# Sequential variants of a helical minibinder against polyhydroxyalkanoic acid synthase

Target, polyhydroxyalkanoic acid synthase: MSRPLVVSIPHRLGKDEAVRRLQAGLTRAARSVPVLSIDEERWEGDKMIFRVRALGQAAAGHVDVAEDHVRVEVVLPWLLQRFAEAAQAAIRSRGQRLLTKS
Starting binder: SEQERRGMARLVEYLDEFIARVALIGSEADMQRLARRYTARFARRVSNRRIVRLFAGLLRLTIFLVVEGRRGEEEEAAQQ

In silico complex, binder last:
């Protein structure tokens, strides 16, 4: 059983605005990542369930939006696990950009 | 297959070496030049074209993640 990669991104937007920003920007942000494609993206209220593919490797997870932070969990396939720390940093950096703009 | 396993083992070996080397490079253009060199060297040792394409893709992903991580650090430093 692979351990999920977990990233927590603080924000001061409140839940509803954070959801709106993620809904408006997440797909565009993901499409800027080389070799990445989105197989599934589905919002269930303040939770988004996703499945992406990179270089033929699938990664699945979810985004949970809270009043003061966003939590991203993703399970990386074996080959991509070597990027876990870098992926965590990239998710935090991109998430901050989506969630800090006033 | 055994050929496929050997190709993947070499992929991991070269990838790990590339990750270590690219950390010392300040320019994205120089990283891309190194990636082209690594892909050429890899293709001489591994004939499976799918594995070579996978390797090249992993190098592109590596460069992206390095550049993105540095951008985030620069943005945090600017907050001081």
């Amino acid at each position: 059983m692979s351990r999920p990669l977990v990233v927590s991104i603080p924000h001061r937007l409140g839940k509803d605005e954070a959801v709106r920003r993620l809904q408006a920007g997440l797909t565009r942000a993901a499409r800027s990542v080389p070799v990445l494609s989105i197989d599934e993206e589905r919002w269930e209220g303040d939770k988004m369930i996703f499945r992406v593919r990179a270089l033929g490797q699938a990664a699945a997870g979810h985004v949970d939006v809270a009043e003061d932070h966003v939590r991203v969990e993703v399970v990386l396939p074996w080959l991509l696990q070597r990027f876990a720390e870098a992926a965590q940093a990239a998710i935090r950096s991109r998430g901050q950009r989506l969630l800090t703009k006033s | 297959s055994e050929q496929e396993r050997r190709g993947m083992a070499r992929l991991v070996e070269y990838l790990d070496e590339f990750i270590a080397r690219v950390a010392l490079i300040g320019s994205e253009a120089d990283m891309q030049r190194l990636a082209r060199r690594y892909t050429a060297r890899f293709a001489r040792r591994v004939s499976n074209r799918r594995i070579v394409r996978l390797f090249a893709g992993l190098l592109r992903l590596t460069i992206f993640l390095v550049v993105e991580g540095r951008r985030g650090e620069e943005e945090e430093a600017a907050q001081q």

The structures and outcomes described here are all computed, each reflecting how a structure prediction model saw the interface and not a laboratory measurement.

## M8L/L61Y

The first variant changed two binder residues of the starting design, the first incumbent. Met8, in helix 1, made only slight contact with the target's Leu79. Leu61, in helix 3, lay against the target's Phe83. What M8L/L61Y did, in the model's view, was reduce predicted binding severely, and the starting design was kept. Neither new side chain could be placed with confidence. Tyrosine's polar hydroxyl may have suited this greasy contact poorly, though the pair was not separated.

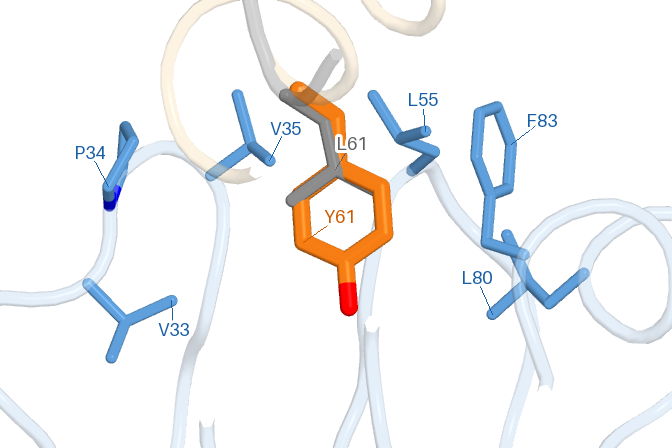
Close-up of L61Y, with the old side chain in gray, the new one in orange and the target's residues, including Leu55, Leu80 and Phe83, in blue. Each close-up shows one of several predicted models, with close polar atoms joined by dashes; a bond that most other predictions lack is treated as absent in the text.

## L58I/L61F

This variant altered two neighbouring leucines in helix 3 of the binder. Leu58 touched the target's Leu55, Leu79 and Phe83, while Leu61 rested on Phe83 alone. The L58I/L61F change was predicted to hurt binding badly, so the incumbent stood. Phe61 gained the target's Val35 and Leu55 and kept Phe83, but Ile58 lost its hold on Phe83. The differently branched isoleucine perhaps filled the site less well; the added contacts of Phe61 did not make up the difference.

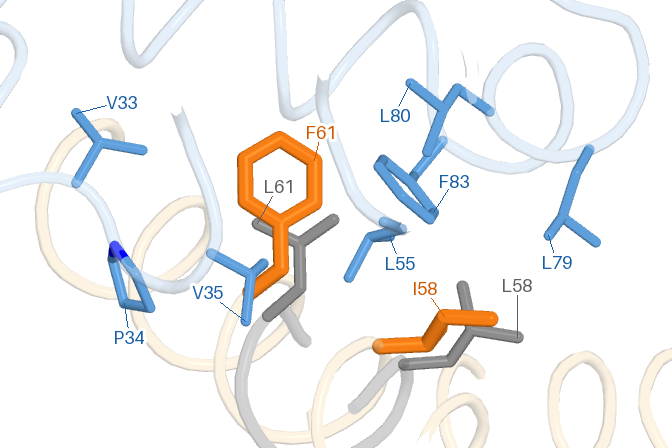
Close-up of L61F and L58I beside target residues Val35, Leu55, Leu79 and Phe83.

## E68W/G72S

Both changes lay in the later part of the binder's helix 3. Glu68 formed salt bridges with the target's Arg94 and Arg97, a hydrogen bond to Ser93, and contacts with Ala90 and Arg94. Gly72 only grazed Ser93. E68W/G72S vs. the incumbent: much weaker, by prediction, and not carried forward. The model settled on no reliable placement for either new residue. A likely reason is the bulk of tryptophan where a smaller acid had sat.

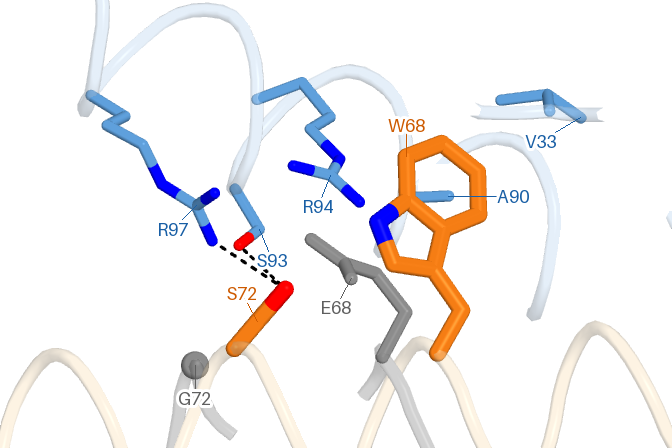
Close-up of E68W and G72S near target residues Ala90, Ser93, Arg94 and Arg97.

## L54F/L58I

Here the binder's Leu54, which lay against the target's Leu55 and Leu79, became phenylalanine, and Leu58, in contact with Leu55, Leu79 and Phe83, became isoleucine. The L54F/L58I variant was predicted to be a far weaker binder than the incumbent, which remained the starting design. Phe54 kept both of its partners, but Ile58 retained only Leu55, and the binder's unchanged Leu61 let go of Phe83. The loss of nonpolar contact around Phe83 probably contributed, although the two changes came together.

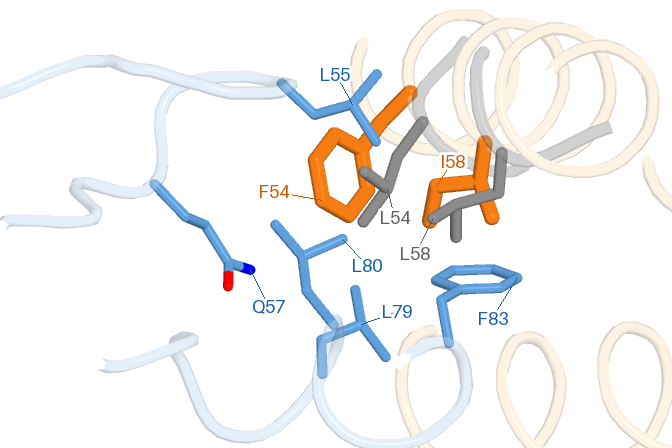
Close-up of L58I and L54F against target residues Leu55, Leu79, Leu80 and Phe83.

## S27R/R71G

Ser27 sat in a binder loop without steady contact with the target. Arg71, in helix 3, lay close to the target's Arg97, a residue of the same charge. What S27R/R71G did, according to the prediction, was improve binding by a plain margin, and the variant became the incumbent. Arg27 still found no steady partner, while Gly71 lightly touched the target's Ser93. Elsewhere, the binder's Leu65 gained the target's Ala87, and the backbone of Glu68 formed a hydrogen bond to Ser93; Phe64 and Glu68 gave up their packing against Arg94. Relief of the repulsion between the two arginines is the simplest explanation, though S27R was not tested apart.

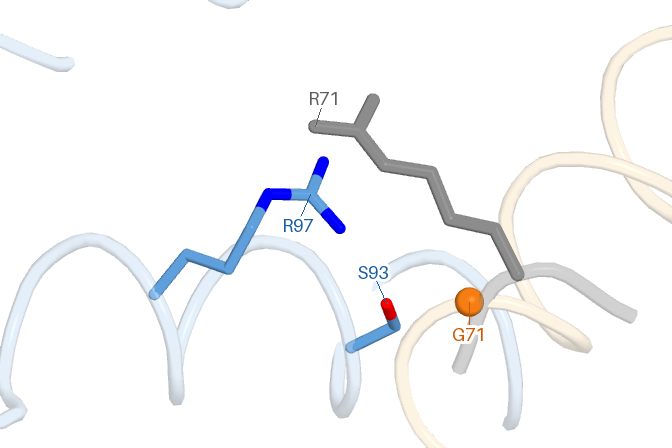
Close-up of R71G near target residues Ser93 and Arg97.

## I19W/G69D

With S27R/R71G in place, the next variant changed Ile19 in helix 1 of the binder, which nestled against the target's Arg82 and Phe83, and Gly69 in helix 3, which brushed Ala89, Ala90 and Ser93. The I19W/G69D change was predicted to hurt binding severely, and the incumbent was retained. Trp19 kept Phe83 but not Arg82, and Asp69 kept only a light touch on Ala89. Three other binder residues also lost contacts: Val12 with Trp78, Thr62 with Phe83, and Leu65 with Ala87. The larger tryptophan may have disturbed its surroundings, but the share of G69D is unknown.

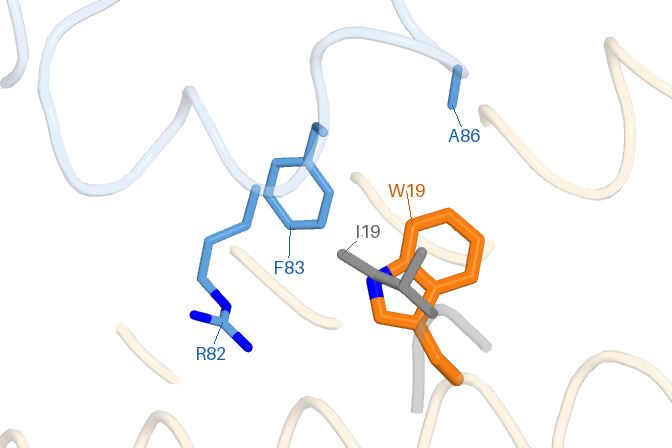
Close-up of I19W beside target residues Arg82, Phe83 and Ala86.

## L54A/L65V

Both changes shortened nonpolar side chains in the binder's helix 3. Leu54 lay on the target's Leu55 and Leu79, and Leu65 on Phe83, Ala86, Ala87 and Ala90. L54A/L65V vs. the incumbent: far weaker in the prediction, so neither change was kept. Ala54 merely brushed Leu55, and Val65 held on to Ala86 alone. The binder's Glu68 regained packing against Arg94, without evident compensation. The smaller side chains probably left too little nonpolar contact.

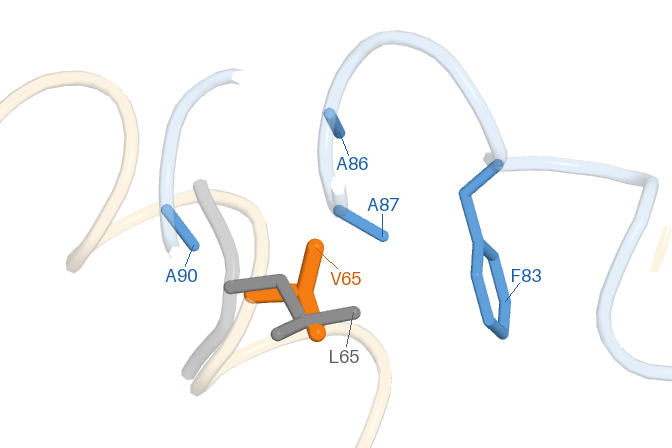
Close-up of L65V with target residues Phe83, Ala86, Ala87 and Ala90.

## L65I/E68K

In the incumbent, the binder's Leu65 covered the target's Phe83, Ala86, Ala87 and Ala90. Its neighbour Glu68 touched Ala90, made salt bridges with Arg94 and Arg97, and bonded to Ser93 through its backbone. The L65I/E68K variant was expected to be a much weaker binder than the incumbent, which was kept. Ile65 retained Phe83 and Ala86 only, and Lys68 had no steady contact. The binder's Ile19 also lost Arg82. Lysine placed a positive charge near two target arginines, a probable source of repulsion, but the effect of L65I cannot be separated from it.

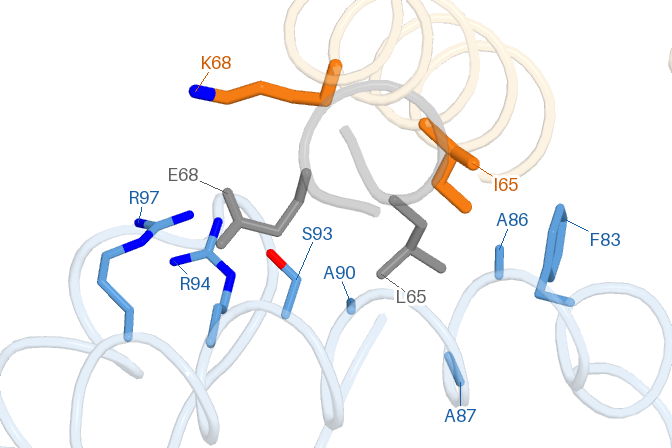
Close-up of L65I and E68K near target residues Phe83, Ala87, Ser93, Arg94 and Arg97.

## E73D/E75Y

These changes lay near the end of the binder's helix 3. Glu73 had no steady contact with the target, and Glu75 only skimmed Arg97. What E73D/E75Y did, as far as the model could tell, was leave predicted binding about as it was; the incumbent was not replaced. Neither Asp73 nor Tyr75 found a steady partner. With so little contact at stake, a small effect is unsurprising.

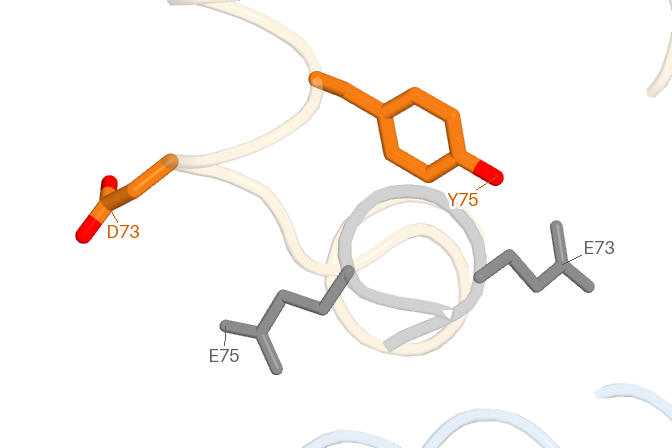
Close-up of E75Y and E73D, with the old binder laid onto the new pose and no target residue near enough to be drawn.

## F64Y/E68Y

The binder's Phe64 lay against the target's Val33 and Pro34. Glu68 touched Ala90, formed salt bridges with Arg94 and Arg97, and made its backbone hydrogen bond to Ser93. The F64Y/E68Y change was predicted to hurt binding greatly, and the incumbent held its place. Tyr64 kept its contacts and added hydrogen bonds to the backbone of Ser32 and to Arg94. Tyr68 kept Ala90 and packed against Arg94, but lost the bonds to Ser93 and both salt bridges, while the binder's Thr62 lost Phe83. The bulk of tyrosine at position 68 may have been unwelcome; evidently the new hydrogen bonds did not compensate.

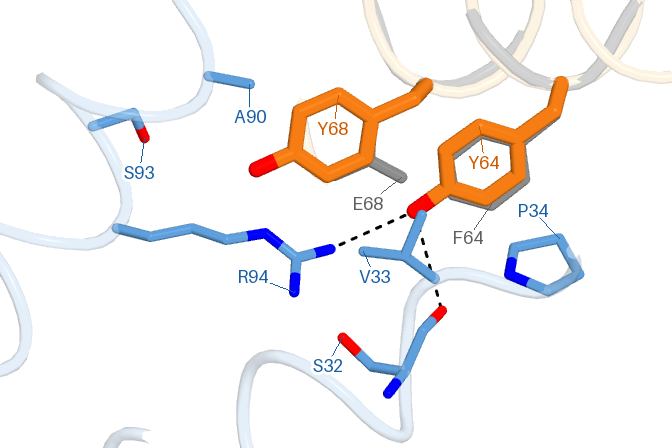
Close-up of E68Y and F64Y, with the old binder laid onto the new pose, near target residues Ser32, Pro34, Ser93 and Arg94.

## I19M/E68A

Ile19 of the binder touched the target's Arg82 and Phe83, and Glu68 again held Ala90, Ser93, Arg94 and Arg97 as before. I19M/E68A vs. the incumbent: about equivalent, by prediction, so the incumbent stayed. Met19 kept Phe83 but not Arg82. Ala68 lost the salt bridges yet still touched Ala90 and Arg94 and kept the backbone hydrogen bond to Ser93. The binder's Thr62 lost Phe83. Alanine is small and uncharged, which may explain why it was tolerated where larger or positive side chains had accompanied losses.

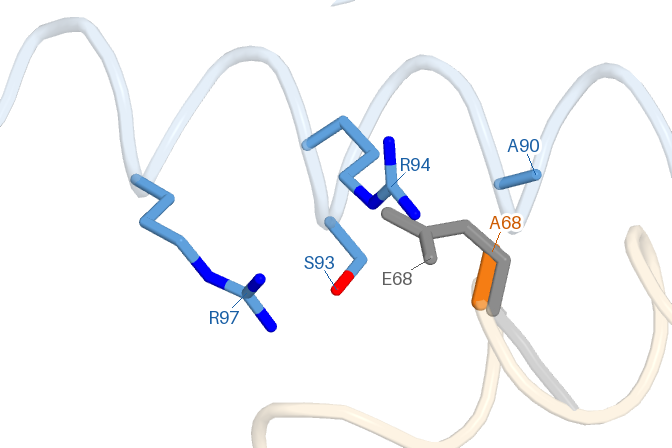
Close-up of E68A beside target residues Ala90, Ser93, Arg94 and Arg97.

## L15Y/E76S

The binder's Leu15, in helix 1, lay on the target's Arg82 and Phe83. Glu76, in helix 3, grazed Gln96. The L15Y/E76S variant was predicted to be a far weaker binder than the incumbent, which was retained. The model offered no trustworthy position for either replacement. Tyrosine, larger and more polar than leucine, may not have fitted, but no contacts remain to test that inference.

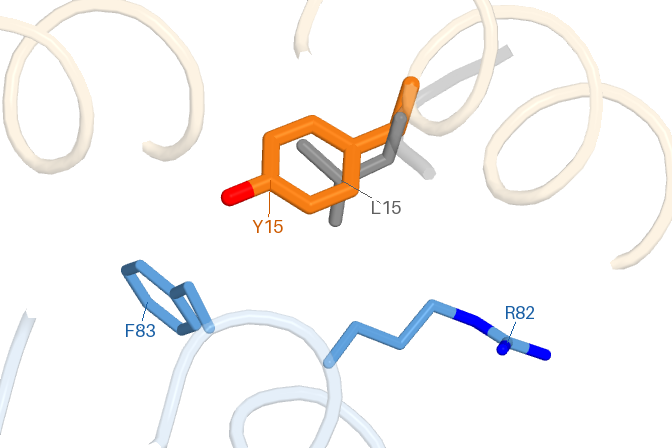
Close-up of L15Y with target residues Arg82 and Phe83.

## T62Y/V67A

Thr62, in the binder's helix 3, rested on the target's Phe83. Val67, in the same helix, had no steady contact. What T62Y/V67A did, by the model's reckoning, was boost predicted binding by a large margin, and both changes were carried forward in a new incumbent. Tyr62 kept Phe83 and added Ala86, while Ala67 still touched nothing steadily. The larger aromatic side chain probably supplied more nonpolar contact, though V67A was not isolated.

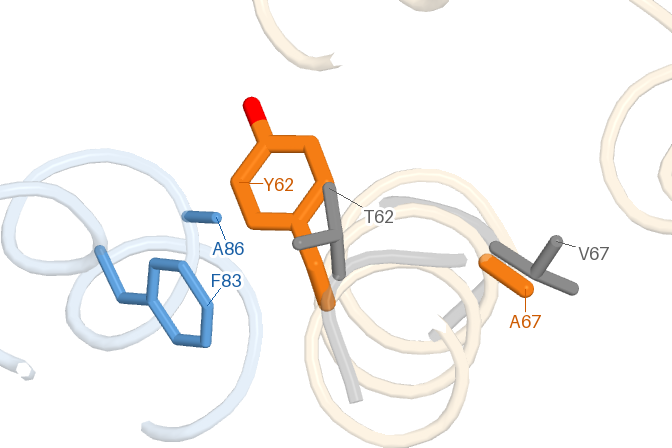
Close-up of T62Y and V67A near target residues Phe83 and Ala86.

## L58P/R60L

Working from the new incumbent, this variant changed the binder's Leu58, which touched the target's Leu55, Leu79 and Phe83, and Arg60, which brushed Pro34 and Val35. The L58P/R60L change was predicted to hurt binding severely, and the incumbent was kept. Pro58 held only Leu55, Leu60 grazed only Pro34, and the binder's Leu54 lost Leu55. Proline commonly disrupts helices, a likely reason here.

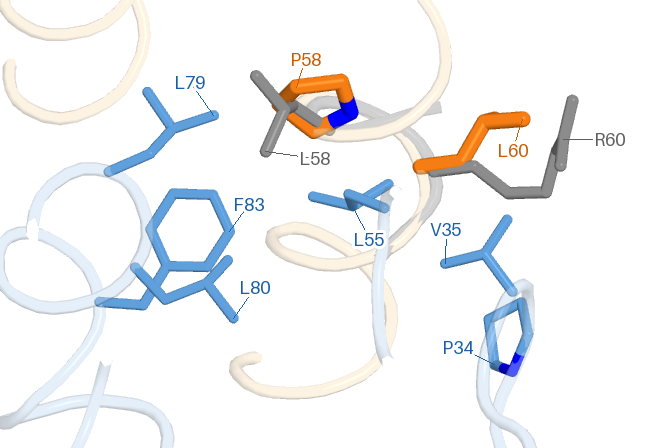
Close-up of L58P and R60L near target residues Pro34, Leu55, Leu79 and Phe83.

## Y62I/E68Y

The binder's recently introduced Tyr62 lay on the target's Phe83 and Ala86. Glu68 touched Ala90 and Arg94, bridged Arg94 and Arg97, and bonded to Ser93 through its backbone. Y62I/E68Y vs. the incumbent: far weaker, again by prediction, and both original residues were kept. Neither replacement was placed reliably. The loss of the aromatic ring at 62 and the added bulk at 68 are both plausible causes, and the variant does not distinguish them.

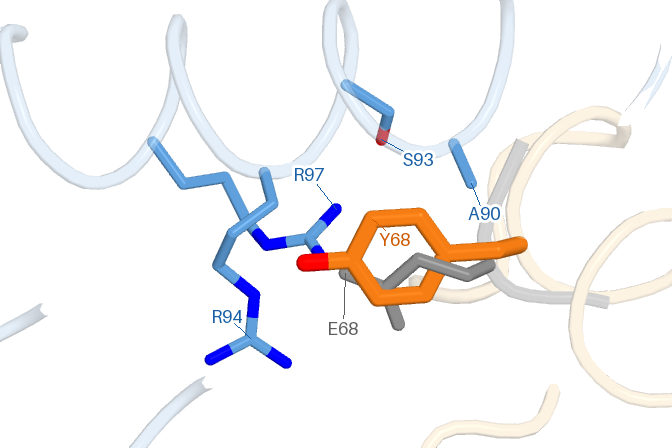
Close-up of E68Y, with the variant laid onto the earlier design's pose, near target residues Ala90, Ser93, Arg94 and Arg97.

## R60Q/G72R

Arg60 of the binder skimmed the target's Pro34 and Val35, and Gly72 skimmed Ser93. The R60Q/G72R variant was predicted to be no different from the incumbent in binding, to within a small margin, and the incumbent remained. Gln60 still grazed Pro34, and Arg72 lightly met Arg97. Both positions had only marginal contact, which probably limited the effect.

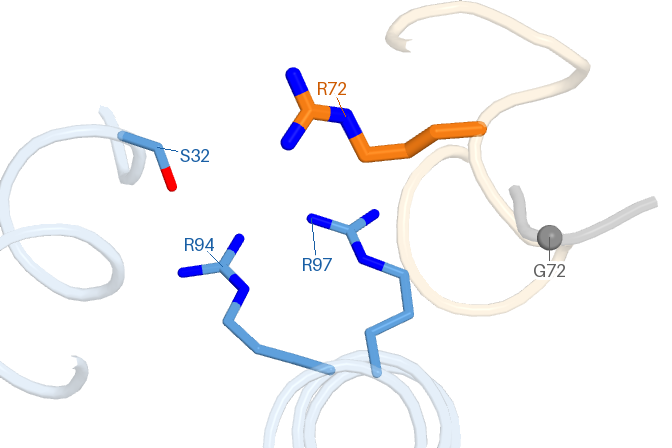
Close-up of G72R, with the old binder laid onto the new pose, near target residues Ser32, Arg94 and Arg97.

## Y62R/V66S

Tyr62 of the binder covered the target's Phe83 and Ala86, and its neighbour Val66 lightly touched Ala86. What Y62R/V66S did, on the model's evidence, was reduce predicted binding drastically, leaving the incumbent in place. No dependable placement emerged for Arg62 or Ser66. Both replacements were more polar, a probable mismatch for this nonpolar surface.

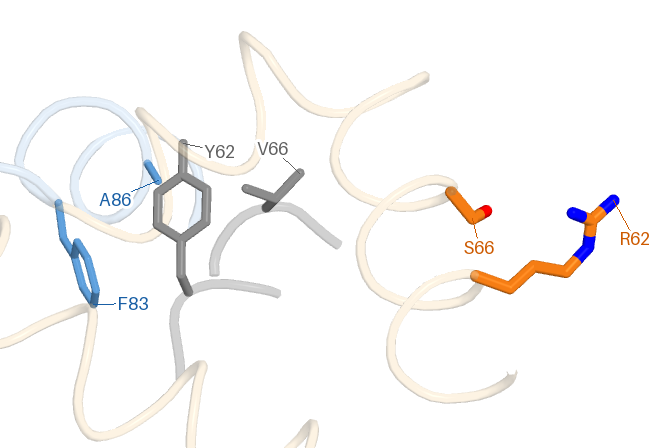
Close-up of Y62R and V66S, with the variant laid onto the earlier design's pose, near target residues Phe83 and Ala86.

## L61I/L65W

The binder's Leu61 sat on the target's Phe83, and Leu65 on Phe83, Ala86, Ala87 and Ala90. The L61I/L65W change was predicted to hurt binding severely, and the incumbent was retained. Yet Ile61 gained Val35 and Leu55, and Trp65 kept all four partners. The binder's Leu15 lost Arg82 and Phe64 lost Ser32. These modest losses do not clearly explain so large a decline.

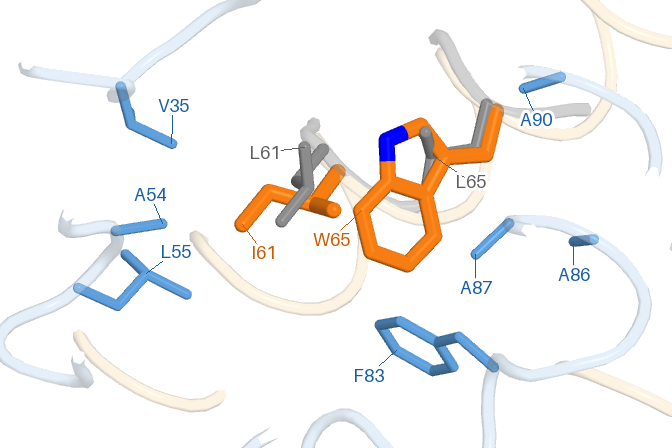
Close-up of L65W and L61I near target residues Val35, Leu55, Phe83, Ala86 and Ala90.

## L65R/E75F

Leu65 of the binder again lay on the target's Phe83, Ala86, Ala87 and Ala90, and Glu75 skimmed Arg97. L65R/E75F vs. the incumbent: far weaker, as predicted, and not adopted. Neither new side chain could be positioned with confidence. A charged arginine was probably ill suited to the nonpolar patch that leucine had covered.

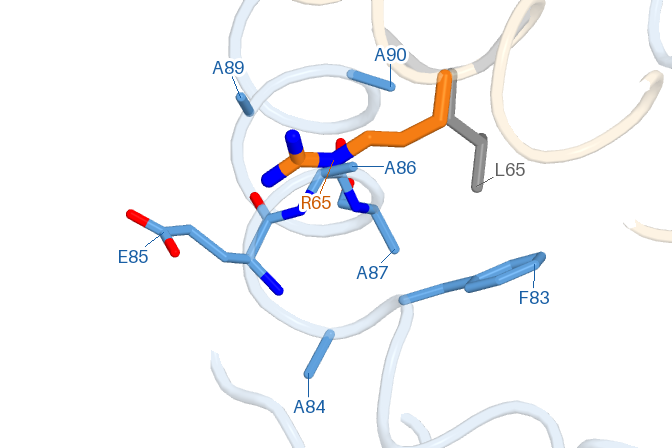
Close-up of L65R, with the variant laid onto the earlier design's pose, near target residues Phe83, Ala86, Ala87 and Ala90.

## The final design

The overall best was the incumbent carrying S27R, R71G, T62Y and V67A. It was predicted to bind far better than the starting design, with a confidently modelled interface.

Final binder: SEQERRGMARLVEYLDEFIARVALIGREADMQRLARRYTARFARRVSNRRIVRLFAGLLRLYIFLVAEGRGGEEEEAAQQ

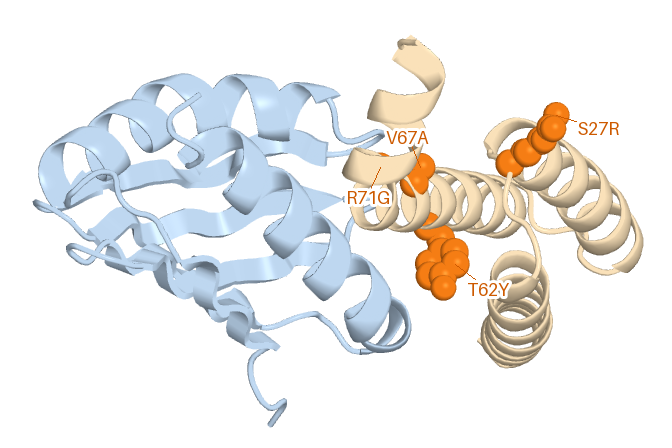
The whole final complex, with the target in pale blue, the binder in pale orange and the side chains that differ from the start as orange spheres.

## What this target wants from a binder

The predictions favored a nonpolar strip on the binder's helix 3, facing the target's Leu55, Leu79, Phe83, Ala86, Ala87 and Ala90. Leucine was the best residue found at positions 54, 58, 61 and 65. Every replacement there accompanied a large predicted loss, including those by other nonpolar residues, but always alongside a second change, so the cost of each is uncertain. Position 62 favored tyrosine over threonine, isoleucine and arginine, with the same caution about paired changes.

Helix 1 supplied the other side of the grip on Phe83. Leucine at 15 was favored over tyrosine; at 19, isoleucine served well and methionine appeared tolerable, whereas tryptophan came with a severe loss. Val12, against the target's Trp78, and Asp16, in a salt bridge with Arg82, were never varied, so their importance rests on contacts alone.

Near the target's Arg94 and Arg97, position 68 suited a glutamate. Alanine was about as good in its one test, so the salt bridges may not be essential, but variants with lysine, tyrosine or tryptophan there all fared badly. Removing the arginine at 71 accompanied a gain, yet an arginine at 72 did little harm, so positive charge near Arg97 is a risk to weigh and not a strict prohibition. Positions 60, 73 and 75 tolerated some changes and appear to matter less. Above all, the predictions advise against polar or charged side chains facing Phe83 and the alanines, and against proline within helix 3.